User: An arginine sits on a loop between a strand and a largely hydrophobic helix in my target, dolichol-P-glucose synthetase from Candidatus Gottesmanbacteria. My binder is a nanobody against that site.

Target sequence: MQNHLSVVVPCYNEEQNIRLGALDKVARYMESQKYLWEVLIVDDGSIDESPQLIKKFISSNGQKHFRLLEREHQGKAGTVIAGMLAANGRYILFSDLDQATPLDQVEKLLPFIEKGYDIMIGSRKDREY

Starting nanobody: EVQLVESGGGLVQPGGSLRLSCTASGMESRRFLMGWYRQAPGNQRELAATIINKGFTYYADSVKGRFTISRDKNTVYLQMNSLKPEDTAVYYCHLEPLSERNHLDSYWGQGTQVTVSS

In silico complex, binder last:
């Protein structure tokens, strides 16, 4: 059974946002959705506690819907593309941990994704595809 | 056992064209991305273009509209048109297969010199 939505979350040195509950906010929003979903956190070679905190979050919740992808540090664009490679959803949404881009705008984006528009990156004003 | 074989490159005048190619072999995964990074003297290596198994492409702003990436199975091509002196760099083929453990290891070609000069 295919996921309807994959949320790709690029991560590089985000330990403070994670400690402040950024992943818990994502989980709370996604768990209220009626469609099948996954969240892929793609760590671009963080040198802080981000990978360990993410692993702890996933294992503590027993979440099969969250995955951590790890790669060597190569930059945000490559990190997002690595998430696209690994995503299993019919539709893919990118969301930064520390951005104000609300996941609740997903329904506004779905018609564009279904029409073969480029994958949206990160912030309310990022339209570069 | 992973191997990357690059070809193309060389010296061209401004406004000219070159076509790079890179063939990958020895991967166990059929899910991988391929692309091209470039490094000019004194600069960090930067992503120029990439393509994934699903046919999605990405281009850096500095090459958008001039470069075209394409893929045929395990071979990636970079068509470089309207070349500028600023495109002078060593171009590295990049391969990143997805492992079973959700880990991506990077593999790099030897590098191919592209020189755009009068």
């Amino acid at each position: 059974m295919q996921n309807h939505l994959s949320v790709v979350v690029p991560c590089y040195n985000e330990e403070q946002n994670i400690r402040l509950g950024a992943l818990d906010k994502v989980a709370r929003y996604m768990e209220s959705q009626k469609y099948l979903w996954e969240v892929l956190i793609v760590d671009d070679g963080s040198i802080d506690e981000s990978p360990q905190l993410i692993k702890k979050f996933i294992s503590s919740n027993g979440q099969k819907h969250f995955r951590l992808l790890e790669r060597e540090h190569q930059g945000k664009a490559g990190t997002v593309i690595a998430g696209m490679l690994a995503a299993n959803g019919r539709y893919i949404l990118f969301s930064d941990l520390d951005q104000a881009t609300p996941l609740d705008q997903v329904e506004k984006l779905l018609p564009f994704i279904e029409k073969g528009y480029d994958i949206m990156i990160g912030s309310r004003k990022d339209r570069e595809y | 056992e992973v191997q990357l074989v690059e070809s193309g490159g060389g010296l061209v005048q401004p406004g000219g064209s070159l076509r790079l190619s890179c063939t990958a072999s020895g991967m166990e995964s059929r899910r991988f991305l391929m692309g091209w990074y470039r490094q000019a003297p004194g600069n960090q290596r930067e992503l120029a273009a990439t393509i994934i198994n699903k046919g999605f492409t990405y281009y850096a702003d500095s090459v958008k509209g001039r470069f075209t990436i394409s893929r045929d199975k395990n071979t990636v091509y970079l068509q470089m048109n309207s070349l500028k002196p600023e495109d002078t760099a060593v171009y590295y083929c990049h391969l990143e297969p997805l492992s079973e453990r959700n880990h991506l290891d990077s593999y790099w070609g030897q590098g191919t010199q592209v020189t755009v000069s009068s």

How do they fit together?

Advisor: The structures and the effect of every edit are inferred by computation, not measured. Numbering runs sequentially along each chain, with no antibody scheme.

The binder's L33, T50, I52, F56 and Y58 cover the target helix around I81, M84 and L85. CDR3 follows the target's strand, and its E96 forms a salt bridge with that arginine, R71. Each step edits the best design so far, the template.

User: How does L104V look for binding?

Advisor: Poor; predicted binding deteriorates. In CDR3, L104 rests against the target's L69 and A82 and makes a backbone hydrogen bond with its E70. Valine keeps all but the A82 contact, probably because it is too short, and the binder's N102 also loses touch with L69. Leucine stays.

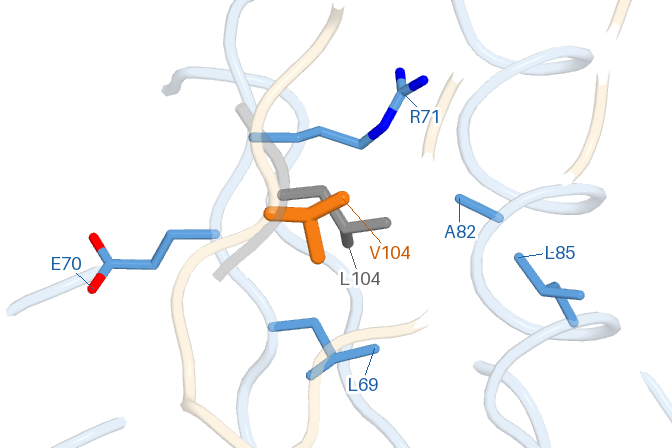
L104V near the target's L69, E70 and A82, with the old side chain gray, the new one orange and target residues blue. Each close-up shows one of several predicted models, with close polar atoms joined by dashes; the text counts only contacts that most of the models share.

User: Does N102S with S106N represent an improvement in binding?

Advisor: No, a large predicted regression, so neither is kept. In CDR3, N102 hydrogen-bonds to the target's R67 and E70 backbone and touches its L69, while S106 hydrogen-bonds to the target's Q74. The variant cannot be placed reliably, so its contacts are unknown, and either edit could be responsible.

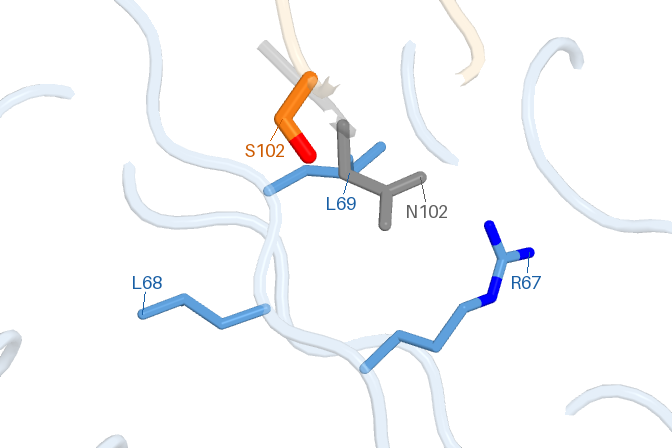
N102S beside the target's R67, L68 and L69.

User: Does R31K with N102D outperform the template?

Advisor: Yes, it is predicted to bind better, and it becomes the template. In CDR1, R31 hydrogen-bonds to the backbone of the target's L85 and A86, whereas lysine only grazes those residues and N88. D102 keeps asparagine's other contacts, and its negative charge turns the hydrogen bond with the target's R67 into a salt bridge. This step alone cannot divide the credit.

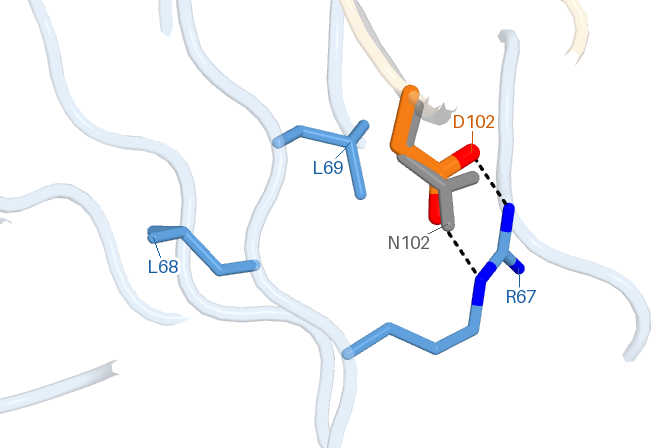
N102D beside the target's R67, L68 and L69.

User: True or false: F32E with E96D changes binding very little.

Advisor: False; modelled binding deteriorates sharply, and both are dropped. F32 in CDR1 only brushes the target's L85, while E96 pairs with its R71. No dependable complex emerges. The shorter aspartate may fall short of R71, or losing the aromatic ring may unsettle CDR1.

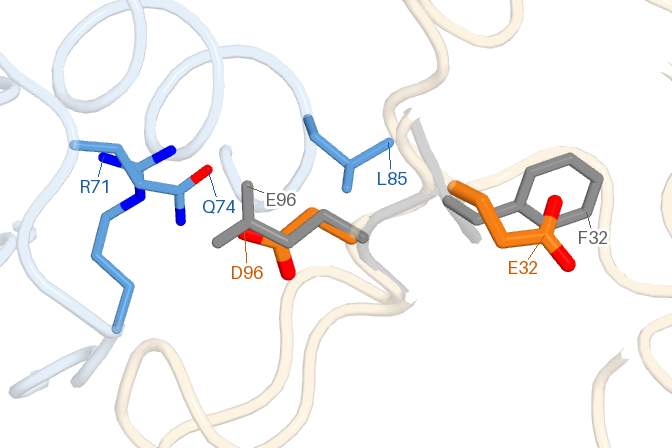
E96D and F32E overlaid on the template's pose, with the target's R71, Q74 and L85.

User: How does E96R look for binding?

Advisor: Very poor; predicted binding falls steeply, so E96 stays. The variant's placement is uncertain, but the edit removes the salt bridge and would put a positive charge opposite the target's R71, a plausible source of repulsion.

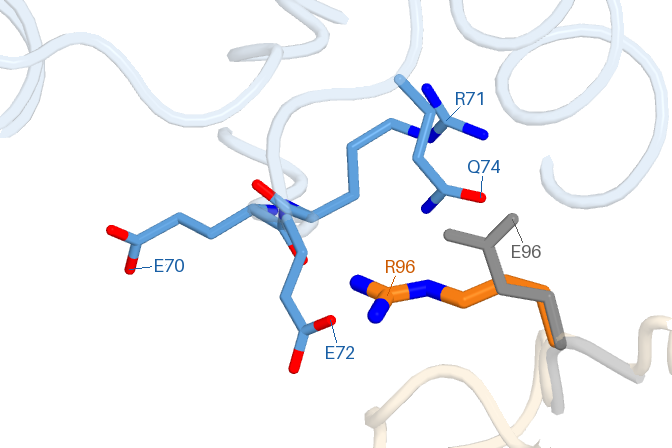
E96R overlaid on the template's pose, with the target's E70, R71, E72 and Q74.

User: Is L33A an improvement?

Advisor: No; computed binding is neither better nor worse, and the template stands. L33 in CDR1 lies against the target's I81, A82 and L85, while alanine only skims I81 and L85. The binder's I52 loses the target's L85, and D102 loses its salt bridge and its contact with the target's L69. New contacts from the binder's L47 and L98 to the target's A77 and L85, respectively, may compensate.

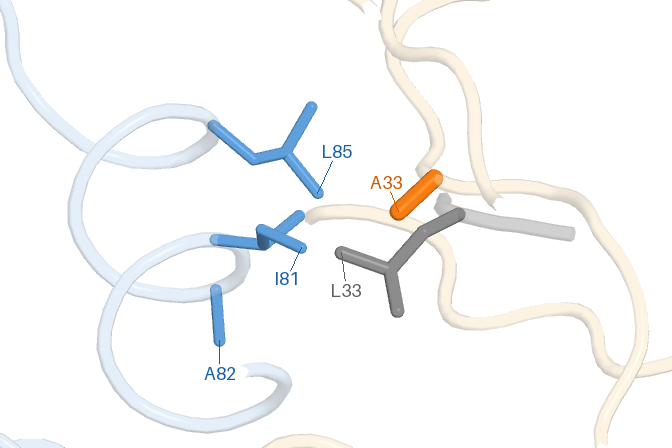
L33A facing the target's I81, A82 and L85.

User: Does H103D with L104S outperform the template?

Advisor: No, it is predicted to underperform badly and is set aside. In CDR3, H103 leans on the target's E70, and L104 now meets its L69, R71 and A82. The new contacts are unresolved. Aspartate might repel E70, and serine gives up hydrophobic bulk, but the two effects cannot be separated.

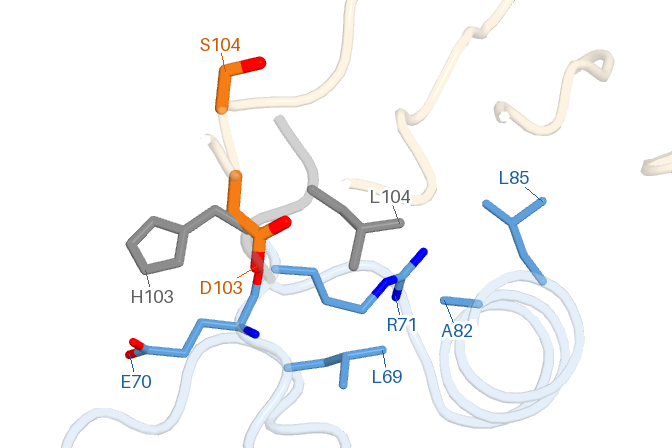
L104S and H103D overlaid on the template's pose, with the target's L69, E70, R71 and A82.

User: True or false: D102N changes binding very little.

Advisor: True, as predicted, and the template keeps D102. The salt bridge to the target's R67 reverts to a hydrogen bond, and the binder's framework W108 gains contact with the target's Q74. This variant differs from the start only by R31K, which suggests that lysine supplies most of the earlier gain, although its light contacts do not explain why.

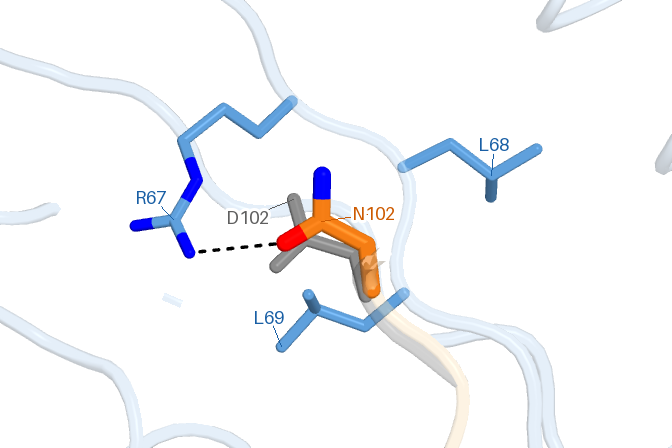
D102N beside the target's R67, L68 and L69.

User: How does K31S with L104W look for binding?

Advisor: Very poor; expected binding drops greatly, and neither carries forward. No trustworthy arrangement is found. Tryptophan may overfill leucine's space between the target's L69 and A82, while serine removes the long, charged side chain near the target's L85.

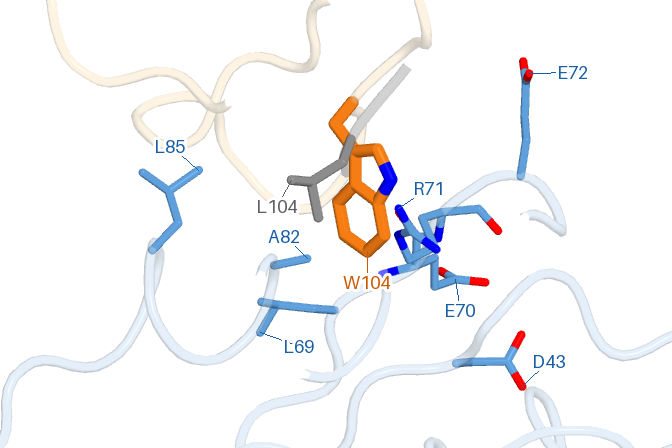
L104W overlaid on the template's pose, with the target's L69, E70, R71 and A82.

User: Does K31A with E96Y represent an improvement?

Advisor: No, a severe predicted regression, leaving the template unchanged. Tyrosine cannot replace the salt bridge to the target's R71, and alanine lacks lysine's charge and reach toward the helix end. Either could matter, and the variant's position is too uncertain to inspect.

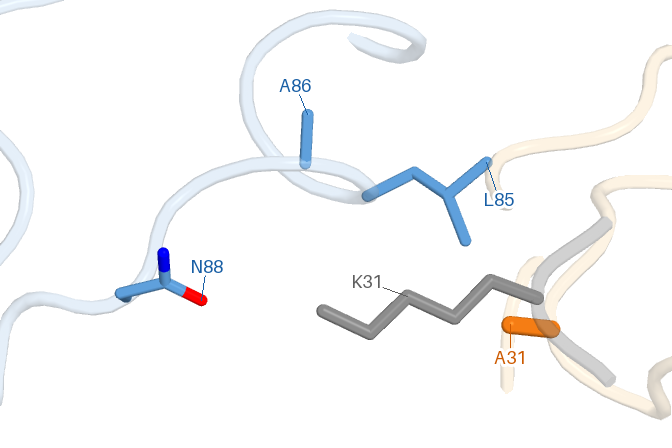
K31A overlaid on the template's pose, with the target's L85, A86 and N88.

User: Does K31F outperform the template?

Advisor: No, its modelled binding is far worse, so K31 stays. Lysine makes only glancing contact with the target's L85, A86 and N88, yet replacing it leaves no convincing complex. A positive charge may suit the backbone carbonyls at the end of the helix in a way an aromatic ring cannot.

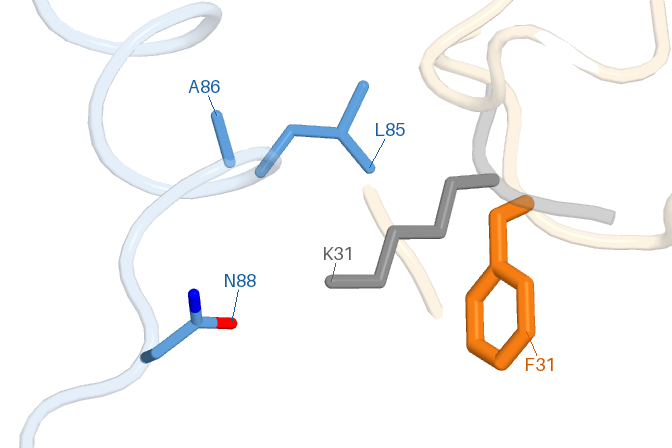
K31F overlaid on the template's pose, with the target's L85, A86 and N88.

User: True or false: F56W with L104V changes binding very little.

Advisor: False; predicted binding deteriorates greatly, and the pair is discarded. F56 in CDR2 nestles against the target's I81, M84 and M120, and the variant's contacts cannot be read reliably. Valine is already unfavorable alone in the starting design, and the larger ring may add crowding.

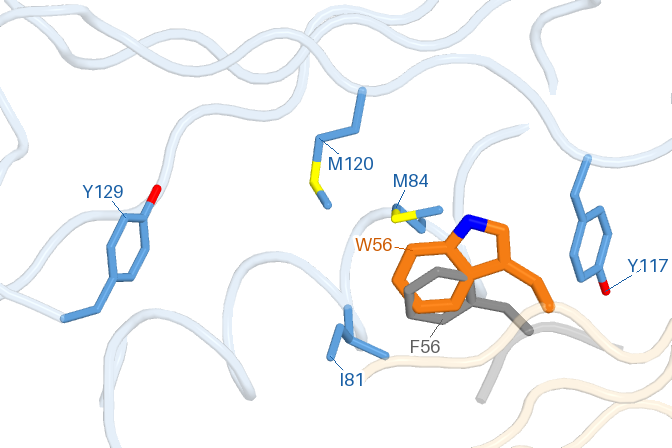
F56W near the target's I81, M84 and M120.

User: How does I52W with S106G look for binding?

Advisor: Very poor; computed binding is much weaker, and the template holds. I52 in CDR2 fits against the target's I81, M84 and L85, where tryptophan may be too bulky. Glycine removes the hydroxyl available to the target's Q74. With paired edits and no settled placement, both explanations are tentative.

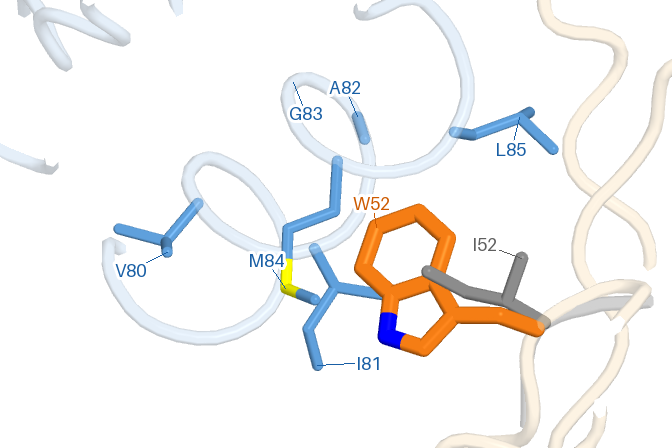
I52W overlaid on the template's pose, with the target's I81, M84 and L85.

User: Is H103R an improvement?

Advisor: Yes, a predicted improvement, and it joins the template. Histidine rests on the target's E70, whereas arginine hardly reaches it, and the binder's W108 gains contact with the target's Q74. Longer-range attraction to the acidic E70 may help, but no salt bridge appears.

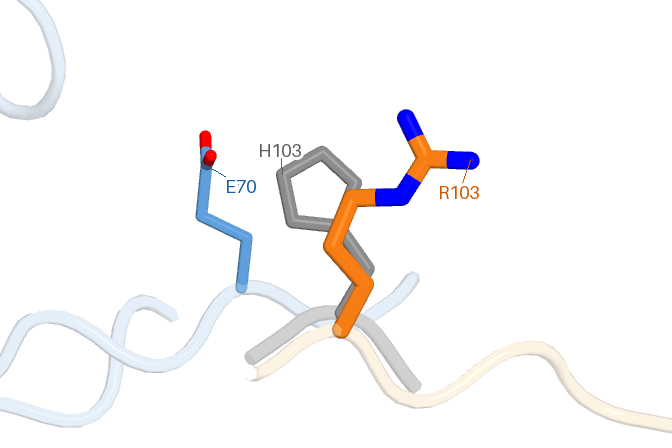
H103R beside the target's E70.

User: Does L104N outperform the template?

Advisor: No, it underperforms in predicted binding, so L104 remains. Like valine, asparagine keeps the target's L69 and the E70 backbone bond but loses A82. The binder's D102 also loses its salt bridge and its contact with L69. New contacts from the binder's L47, H94 and L98 to the target's A77, Q74 and L85, respectively, apparently fail to compensate.

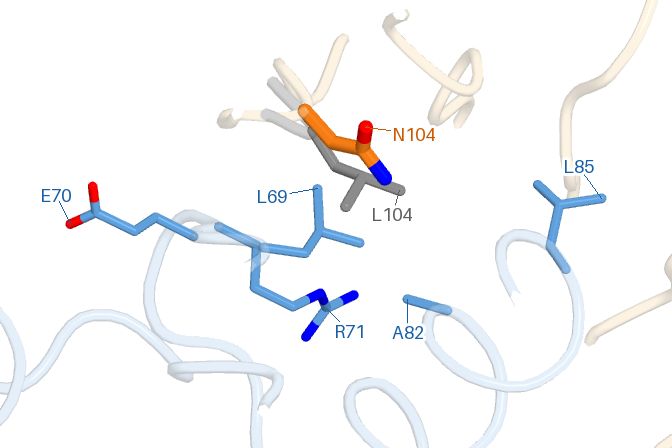
L104N near the target's L69, E70 and A82.

User: True or false: K31I changes binding very little.

Advisor: False; modelled binding deteriorates sharply, and lysine is retained. In this template K31 lies against the target's L85, while the variant has no reliable fit. As with phenylalanine, hydrophobic character seems no substitute for a flexible, positive side chain.

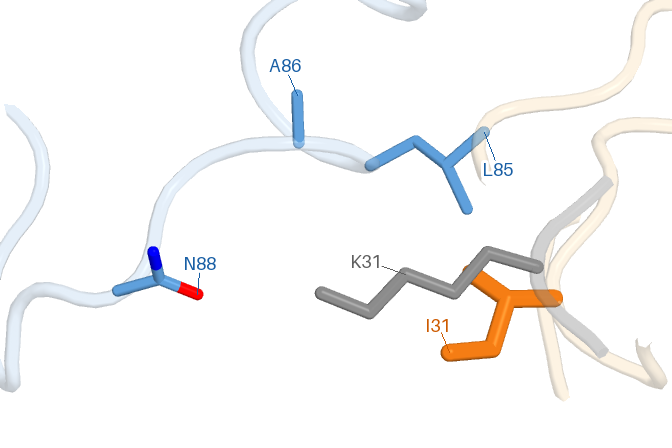
K31I overlaid on the template's pose, with the target's L85, A86 and N88.

User: Which design comes out best overall?

Advisor: The one carrying R31K, N102D and H103R. Its predicted binding is far better than the start's, although confidence in its interface is only moderate.

Final sequence: EVQLVESGGGLVQPGGSLRLSCTASGMESRKFLMGWYRQAPGNQRELAATIINKGFTYYADSVKGRFTISRDKNTVYLQMNSLKPEDTAVYYCHLEPLSERDRLDSYWGQGTQVTVSS

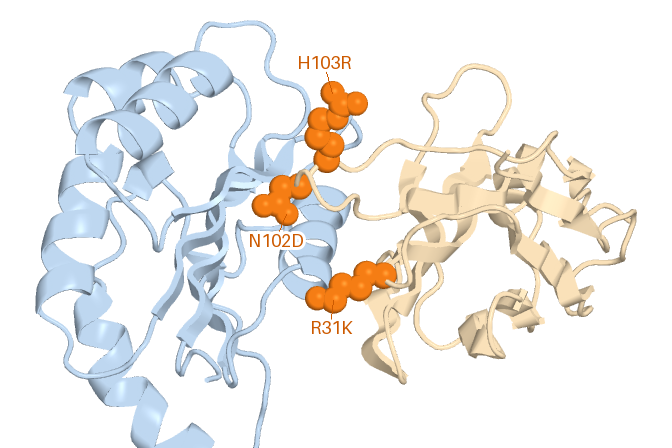
The whole final complex, with the target pale blue, the binder pale orange and side chains that differ from the start as orange spheres.

User: What does this target want from a binder?

Advisor: The predictions favor a largely hydrophobic face over the target's I81, M84 and L85, supplied by the binder's L33, T50, I52, F56 and Y58, with alanine tolerated at 33. Alongside it, CDR3 makes backbone bonds to the target's E70, and the binder's Y37, H94 and S106 hydrogen-bond to the target's Q74.

The clearest preferences in the binder are lysine at 31 by the helix end, glutamate at 96 opposite the target's R71, arginine over histidine at 103, and leucine at 104 spanning the target's L69 and A82. Position 102 accepts aspartate or asparagine.

The predictions disfavor hydrophobic replacements at 31, charge reversal at 96, and shorter or polar side chains at 104. Tryptophan at 52, 56 or 104 and the loss of S106 also warrant caution, though that evidence comes only from paired edits.